Mutating an antibody Fv against a Deinococcus GAF domain

The target, from a GAF domain-containing protein of Deinococcus sp. 14RED07: MSADFMPPIDPSADQRRLEVLASYRILDTPAEAAFNRLAHLSADVFDVPLAAVTFMTQDEQWFKACVGAELQVNARSGSFCQALFEVGAPDVLVVPDTLADDRFKDFAVVSGFPFLRFYAGAPLVSPEGVRIGTLCLYDVV

The starting antibody Fv: VH: EVKLQESGPSLVKPSQTLSLTCSVTGDSYTNNLLSWIRQFPGNRLEYMGFVLRKDRAIYNPSLKSRISITRDTSKNQYYLDLNSVTTEDTAVYYCANLYLGYWGQGTTVTVSS VL: DIELTQSPATLSVTPGNSVSISCRASQSFSNPDGKQSLFWYQQKSHESPRLLIKYASELYSGIPSRFSGSGSGTDFTLSINSVETEDLAVYFCQQSQVRPITFGGGTKLEIK

A model of the two together, with the target as the first chain:
Amino acid sequence: MSADFMPPIDPSADQRRLEVLASYRILDTPAEAAFNRLAHLSADVFDVPLAAVTFMTQDEQWFKACVGAELQVNARSGSFCQALFEVGAPDVLVVPDTLADDRFKDFAVVSGFPFLRFYAGAPLVSPEGVRIGTLCLYDVV
Amino acid sequence: EVKLQESGPSLVKPSQTLSLTCSVTGDSYTNNLLSWIRQFPGNRLEYMGFVLRKDRAIYNPSLKSRISITRDTSKNQYYLDLNSVTTEDTAVYYCANLYLGYWGQGTTVTVSS
Amino acid sequence: DIELTQSPATLSVTPGNSVSISCRASQSFSNPDGKQSLFWYQQKSHESPRLLIKYASELYSGIPSRFSGSGSGTDFTLSINSVETEDLAVYFCQQSQVRPITFGGGTKLEIK
């Protein structure tokens, strides 16, 4: 059972989530000052070098705002925040040491540049009660 | 459009500290995954390290005891200090954002007595 | 450390022909996210490196489609279809799969 560190996604709930996300027409929109301010404030408050506001599509983590780096998309399968969209997902995901977490230790961004060591994420919940994105915090120590 | 420009001395004597500055223009101050890379005679490239916000710096272990990479966000500048240089530190020094693919022009540093 | 070995060291090609440049890694790239953290750069004489290919196969924005990348594991290839005279340069692979970041030794492309 060593491969069960990523709980499965509920397909019907995920389809509903994607429909709700689509209804907001947020994907592929230009940068907006409000999201940039939220990411910047989060990085400063939590004293981390990297923060982002992202939305999770079927296959991609799409970055609405990013502080400390310029990112537009990441594969869903290669994202820490995918775990927040799975069955039994916590209200907040904290990975204090990515090298000690079997789910993430071999991710390209952990083993190589930028050598991420810490992740914390909280879901962005729509008025419909659906997790459509995440507020992400990253650190290299 | 982001522009990176290295500056500093072109000649440094052995045992001294090499100090270089990278100035960034044409970018938001919020995005700054900046690395230092050097290119030796004969084209070999060596990654030196990078710095992020909040003074987060990670160095190539081969340079760890000699290298310091820092930043000044108010000036939008990044600094490389390499201590105790030898003739083997003669290279072209680049600053780069490897994530976005932006590189400076490079600055040639010769270490010679 | 992952060593990157490029071959050949020098290529000579007539414009319009296609070439391939090999980059072999001393360790296999293995990621749960499917991304191979292998990058390709072009460096023309008296210029800094220019990013061509991200993650082994993703064409960087603004790069002509005659450039492509492929490969996985230990063997990676940069391909240039219908080489143009402006492609005269040294080409480098670069990995950020395993710390520390390393570069290949370069492949010089000469135009006949």

Binder residues are marked HC (heavy chain) or LC (light chain), and all others belong to the target. Numbering runs sequentially along each chain, following no antibody convention. The site includes an acidic, partly nonpolar patch (Asp44, Asp47, Pro49, Asp139, Val140), a loop around Glu70, and the stretch from Asp106 to Phe115. Every structure and outcome here is computed, with no experimental confirmation. The starting design serves as the first lead.

1. What happens with serine in place of LC Pro32 and asparagine in place of LC Arg99? Prediction: binding is much stronger, and this mutant becomes the current lead. In CDR-L1, proline rests against Asp106 and Phe107, whereas serine forms a backbone hydrogen bond with Asp106 and neighbouring LC Asp33 reaches Phe107 and Ala108. In CDR-L3, asparagine keeps the Phe115 contact while removing a positive charge near Arg117. Either mutation could account for the gain.

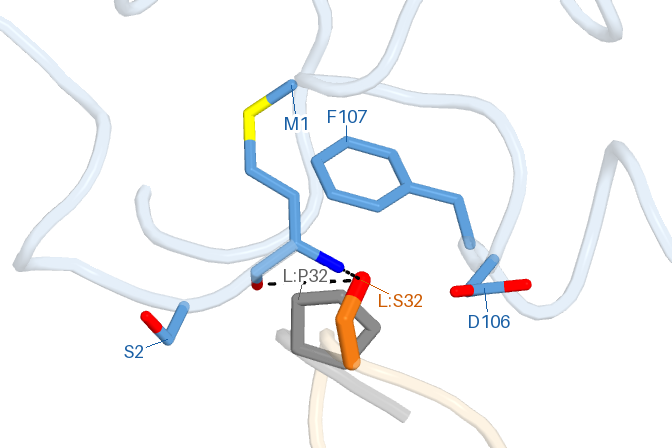
Serine in place of LC Pro32 near Asp106 and Phe107, with the old side chain gray, the new one orange and target residues blue. In every panel, a dashed line is a polar contact in that particular model; the text counts only contacts that most of the models share.

2. What about aspartate in place of HC Asn32, with arginine in place of LC Gln97? Prediction: affinity is essentially unchanged, so the current lead stays. The CDR-L3 arginine keeps glutamine's hydrogen bonds to Ser111 and Gly112 and adds a salt bridge to Asp106. The CDR-H1 aspartate loses asparagine's hydrogen bond to Glu70, a fellow acid. The two effects may cancel.

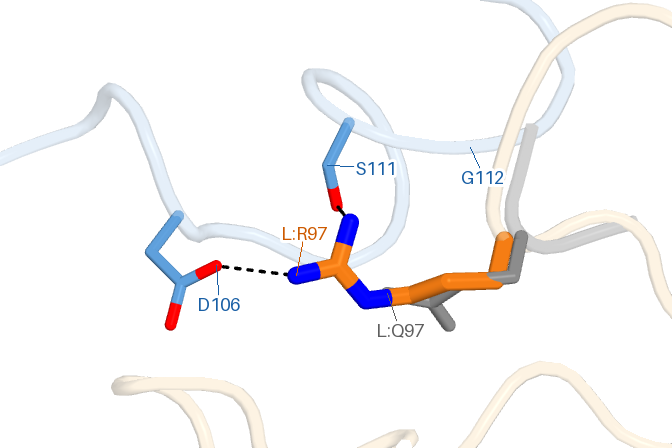
Arginine in place of LC Gln97, with Asp106, Ser111 and Gly112.

3. How does tyrosine fare in place of LC Ser32? Prediction: it destabilizes the complex and is dropped. Tyrosine retains the backbone bond to Asp106 and adds contact with Phe107, but LC Asp33 loses its hold on Phe107 and Ala108. The large ring may crowd this loop.

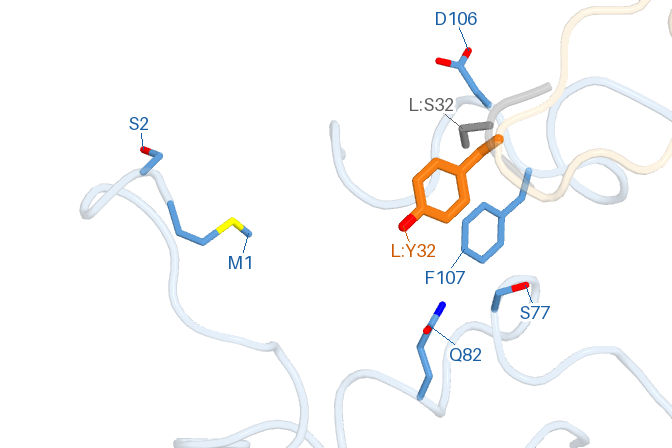
Tyrosine in place of LC Ser32, with target residues including Asp106 and Phe107.

4. What does alanine do in place of LC Val98? Prediction: the mutant ranks higher and becomes the current lead. Both CDR-L3 side chains only graze Ser111, Gly112 and Phe115. Elsewhere, HC Lys54 gains contact with Val48, while LC Gln97 loses its bond to Ser111. These contacts offer no clear explanation.

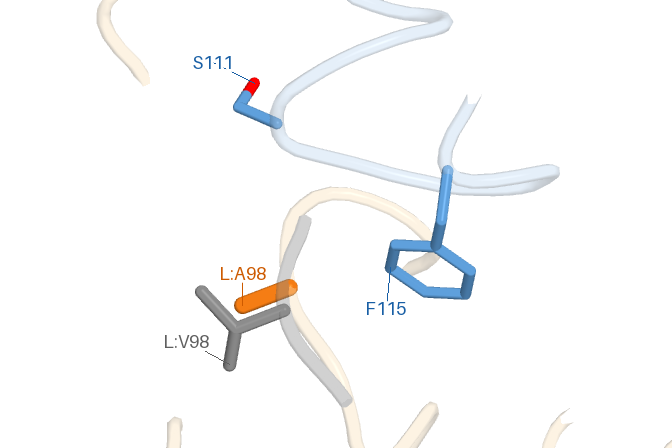
Alanine in place of LC Val98, beside Ser111 and Phe115.

5. And aspartate in place of LC Asn31? Prediction: binding is weaker, and the current lead holds. This CDR-L1 asparagine lies against Ala108 and hydrogen-bonds to Ser111 and the Asp106 backbone. Aspartate makes no lasting contact, and LC Ser32 also loses its backbone bond. A likely reason is that aspartate lacks the amide's hydrogen-bond donor and brings negative charge toward Asp106.

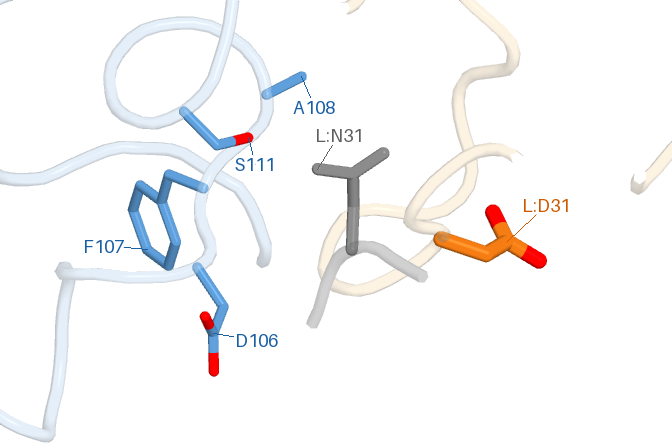
Aspartate in place of LC Asn31, with Asp106, Phe107, Ala108 and Ser111.

6. How does threonine compare in place of HC Ile58? Prediction: it scores below the current lead and is set aside. The CDR-H2 isoleucine packs against Phe115 and Val140, while threonine holds neither. It is probably too short and polar to span these hydrophobic groups.

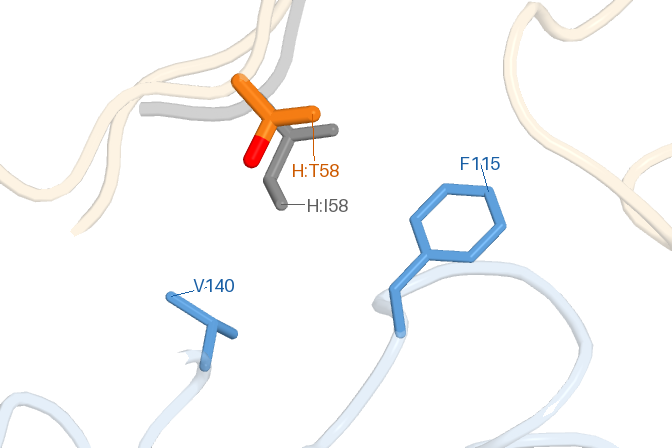
Threonine in place of HC Ile58, with Phe115 and Val140.

7. What follows from proline in place of HC Lys54 and glutamine in place of LC Asn31? Prediction: affinity is far lower, so neither is kept. The CDR-H2 lysine forms salt bridges with Asp44 and Asp47, which proline cannot. Glutamine engages Ala108 but gives up the bonds to Asp106 and Ser111. The binder shifts, and HC Arg53 trades Asp44 for Asp47 and Asp139. Lost charge pairing, a constrained backbone and the longer amide could each contribute.

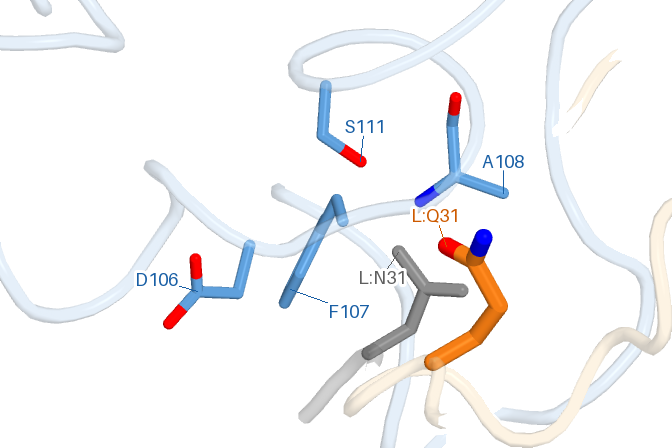
Glutamine in place of LC Asn31, with Asp106, Phe107, Ala108 and Ser111.

8. What about isoleucine in place of HC Arg56, with leucine in place of LC Ala98? Prediction: the pair greatly destabilizes the complex and is discarded. The CDR-H2 arginine pairs with Asp139, bonds to the Asp47 backbone and lies along Pro49, Val140 and Val141. Isoleucine merely brushes Val141, and leucine finds no consistent partner. The Fv repositions, losing contacts with Pro49, Phe113 and Pro114. Removing arginine is a plausible cause, though leucine may share the blame.

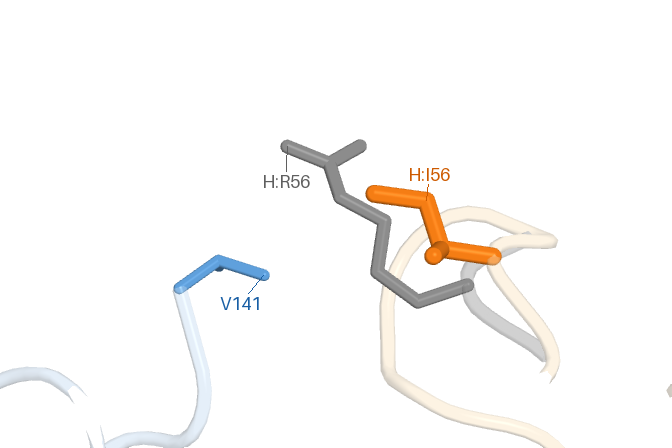
Isoleucine in place of HC Arg56 near Val141, with the old binder overlaid on the new pose.

9. What happens with glycine in place of HC Leu98? Prediction: binding is stronger, making this the current lead. The CDR-H3 leucine has no regular target contact, and glycine only skims Phe113. HC Tyr99 now meets Glu70 and Gln72, and LC Tyr55 meets Gln72, while HC Leu100 leaves Glu70. Less bulk or more flexibility may let the loop settle differently.

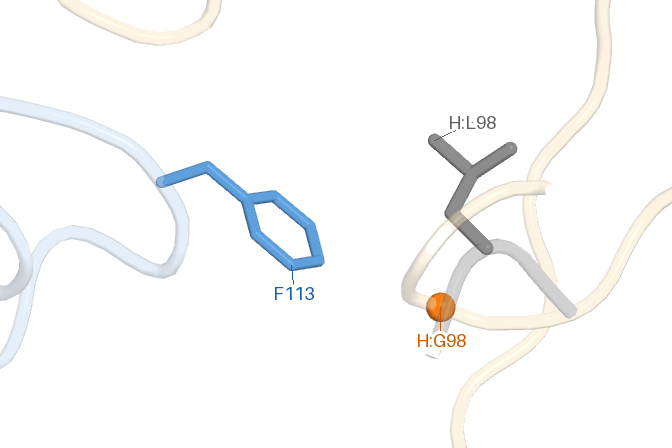
Glycine in place of HC Leu98 near Phe113, with the old binder overlaid on the new pose.

10. How do arginine in place of HC Phe50 and histidine in place of LC Asn99 fare? Prediction: the mutant ranks far lower and is dropped. Beforehand, the CDR-H2 phenylalanine sits against Phe113, Pro114 and Phe115, and the asparagine touches Phe115. Afterwards, the binder cannot be placed reliably, so its contacts are unknown. Putting a charge against that hydrophobic surface is probably costly, but histidine's share cannot be separated.

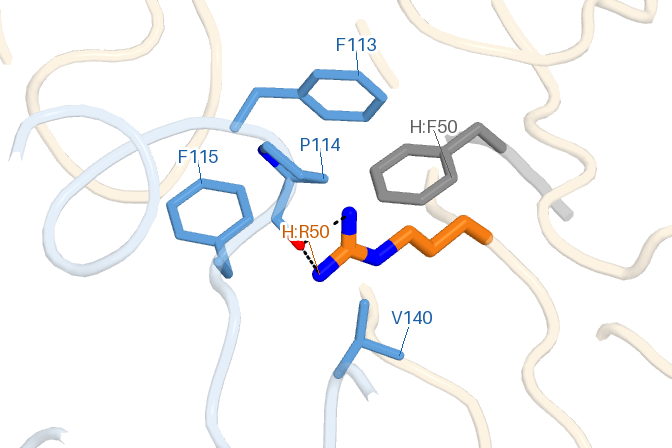
Arginine in place of HC Phe50, with Phe113, Pro114, Phe115 and Val140.

11. What does leucine do in place of LC Ile101? Prediction: it ranks level with the current lead, which stays. Both CDR-L3 side chains contact Phe113, and leucine also reaches Phe115. Either aliphatic shape seems to suit this aromatic surface.

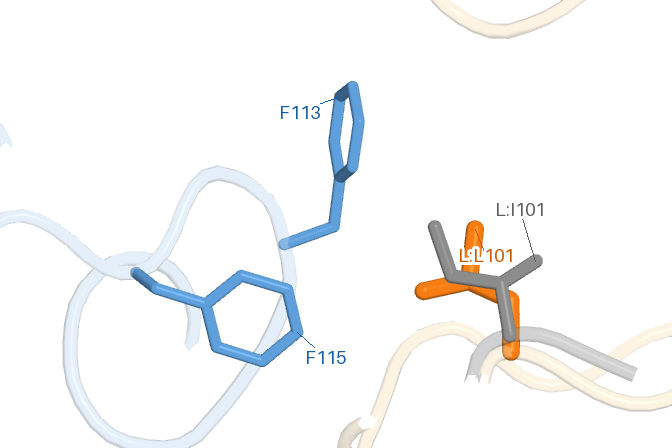
Leucine in place of LC Ile101, with Phe113 and Phe115.

12. And methionine in place of HC Tyr29? Prediction: affinity is about the same, and the mutation is not retained. The CDR-H1 tyrosine only grazes His40 and Cys66 through Gly68, and methionine makes no persistent contact. The position appears peripheral.

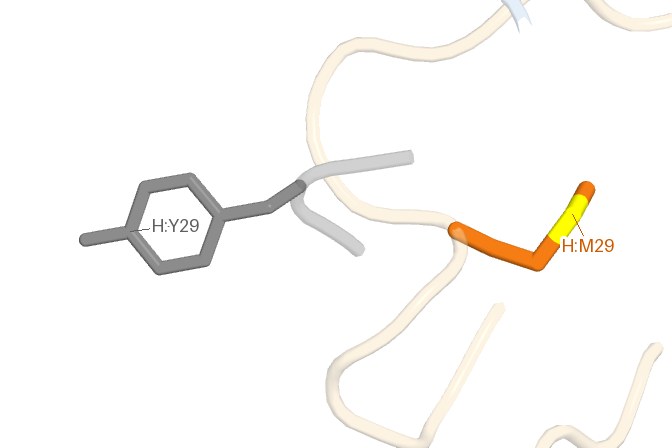
Methionine in place of HC Tyr29, with the old binder overlaid on the new pose and no target residue near enough to draw.

13. How does asparagine compare in place of LC Asp33? Prediction: binding is comparable, so the current lead remains. Aspartate touches Phe107 and bonds to the Ala108 backbone, whereas asparagine just brushes Asn74 and Ala108. LC Asn31 and LC Ser32 lose contacts too. The tie is unexplained, and it cautions against leaning heavily on any one CDR-L1 contact.

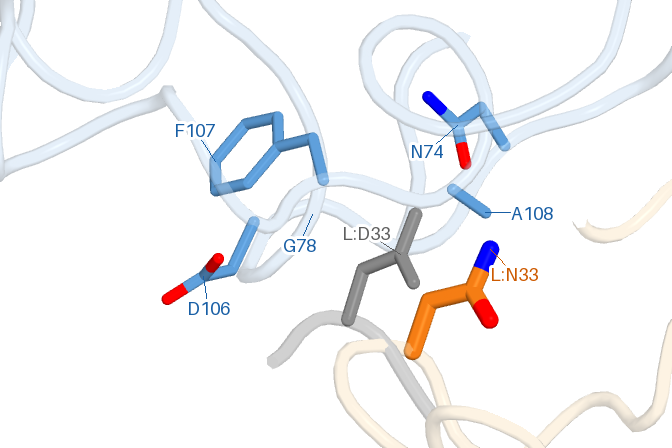
Asparagine in place of LC Asp33, with target residues including Asn74, Phe107 and Ala108.

14. What comes of aspartate in place of HC Thr30, glutamine in place of HC Tyr99 and arginine in place of LC Gln97? Prediction: together they stabilize the complex, and all are carried forward. LC Gln97 only skims Ser111 and Gly112 in the current lead, while arginine hydrogen-bonds to both and forms a salt bridge with Asp106. LC Ser32 adds bonds to Asp106. HC position 30 stays marginal, and HC Gln99 largely gives up tyrosine's contacts with Glu70 and Gln72. Arginine is an appealing explanation, but it is never tested alone, and mutant 2 also contains it and merely ties.

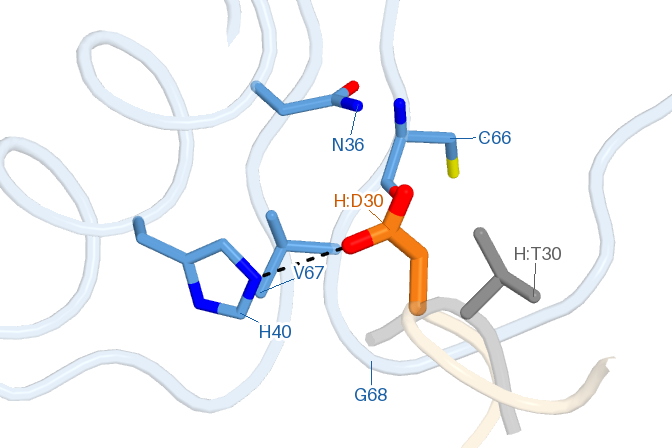
Aspartate in place of HC Thr30, with target residues including Cys66, Val67 and Gly68.

Mutant 14 is the best overall, with predicted binding far stronger than the starting design's and a confidently modelled interface. It carries HC Asp30, HC Gly98, HC Gln99, LC Ser32, LC Arg97, LC Ala98 and LC Asn99.

Its sequence: VH: EVKLQESGPSLVKPSQTLSLTCSVTGDSYDNNLLSWIRQFPGNRLEYMGFVLRKDRAIYNPSLKSRISITRDTSKNQYYLDLNSVTTEDTAVYYCANGQLGYWGQGTTVTVSS VL: DIELTQSPATLSVTPGNSVSISCRASQSFSNSDGKQSLFWYQQKSHESPRLLIKYASELYSGIPSRFSGSGSGTDFTLSINSVETEDLAVYFCQQSRANPITFGGGTKLEIK

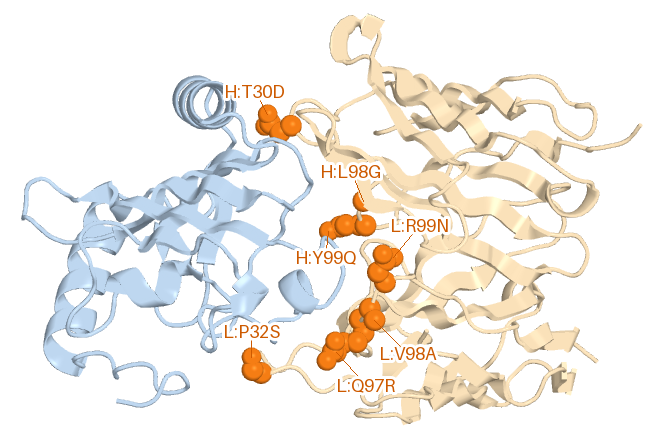
The final complex, with the target pale blue, the binder pale orange and side chains that differ from the start as orange spheres.

What does this target want from a binder? The predictions favor long, positive side chains at HC 53, 54 and 56, facing Asp44, Asp47 and Asp139. They favor hydrophobic cover for Phe113 through Phe115 and Val140, supplied by HC Phe50, HC Ile58 and isoleucine or leucine at LC 101. Around Asp106, the preferred arrangement is asparagine at LC 31, a small serine at LC 32 and possibly arginine at LC 97. Small residues also do better at HC 98 and LC 98, despite little direct contact.

The predictions argue against an acid at LC 31, a bulky ring at LC 32 and a short polar residue at HC 58. On the less certain evidence of combined mutations, also avoid removing CDR-H2's positive charges, putting a charge at HC 50, or placing one like LC Arg99 near Arg117.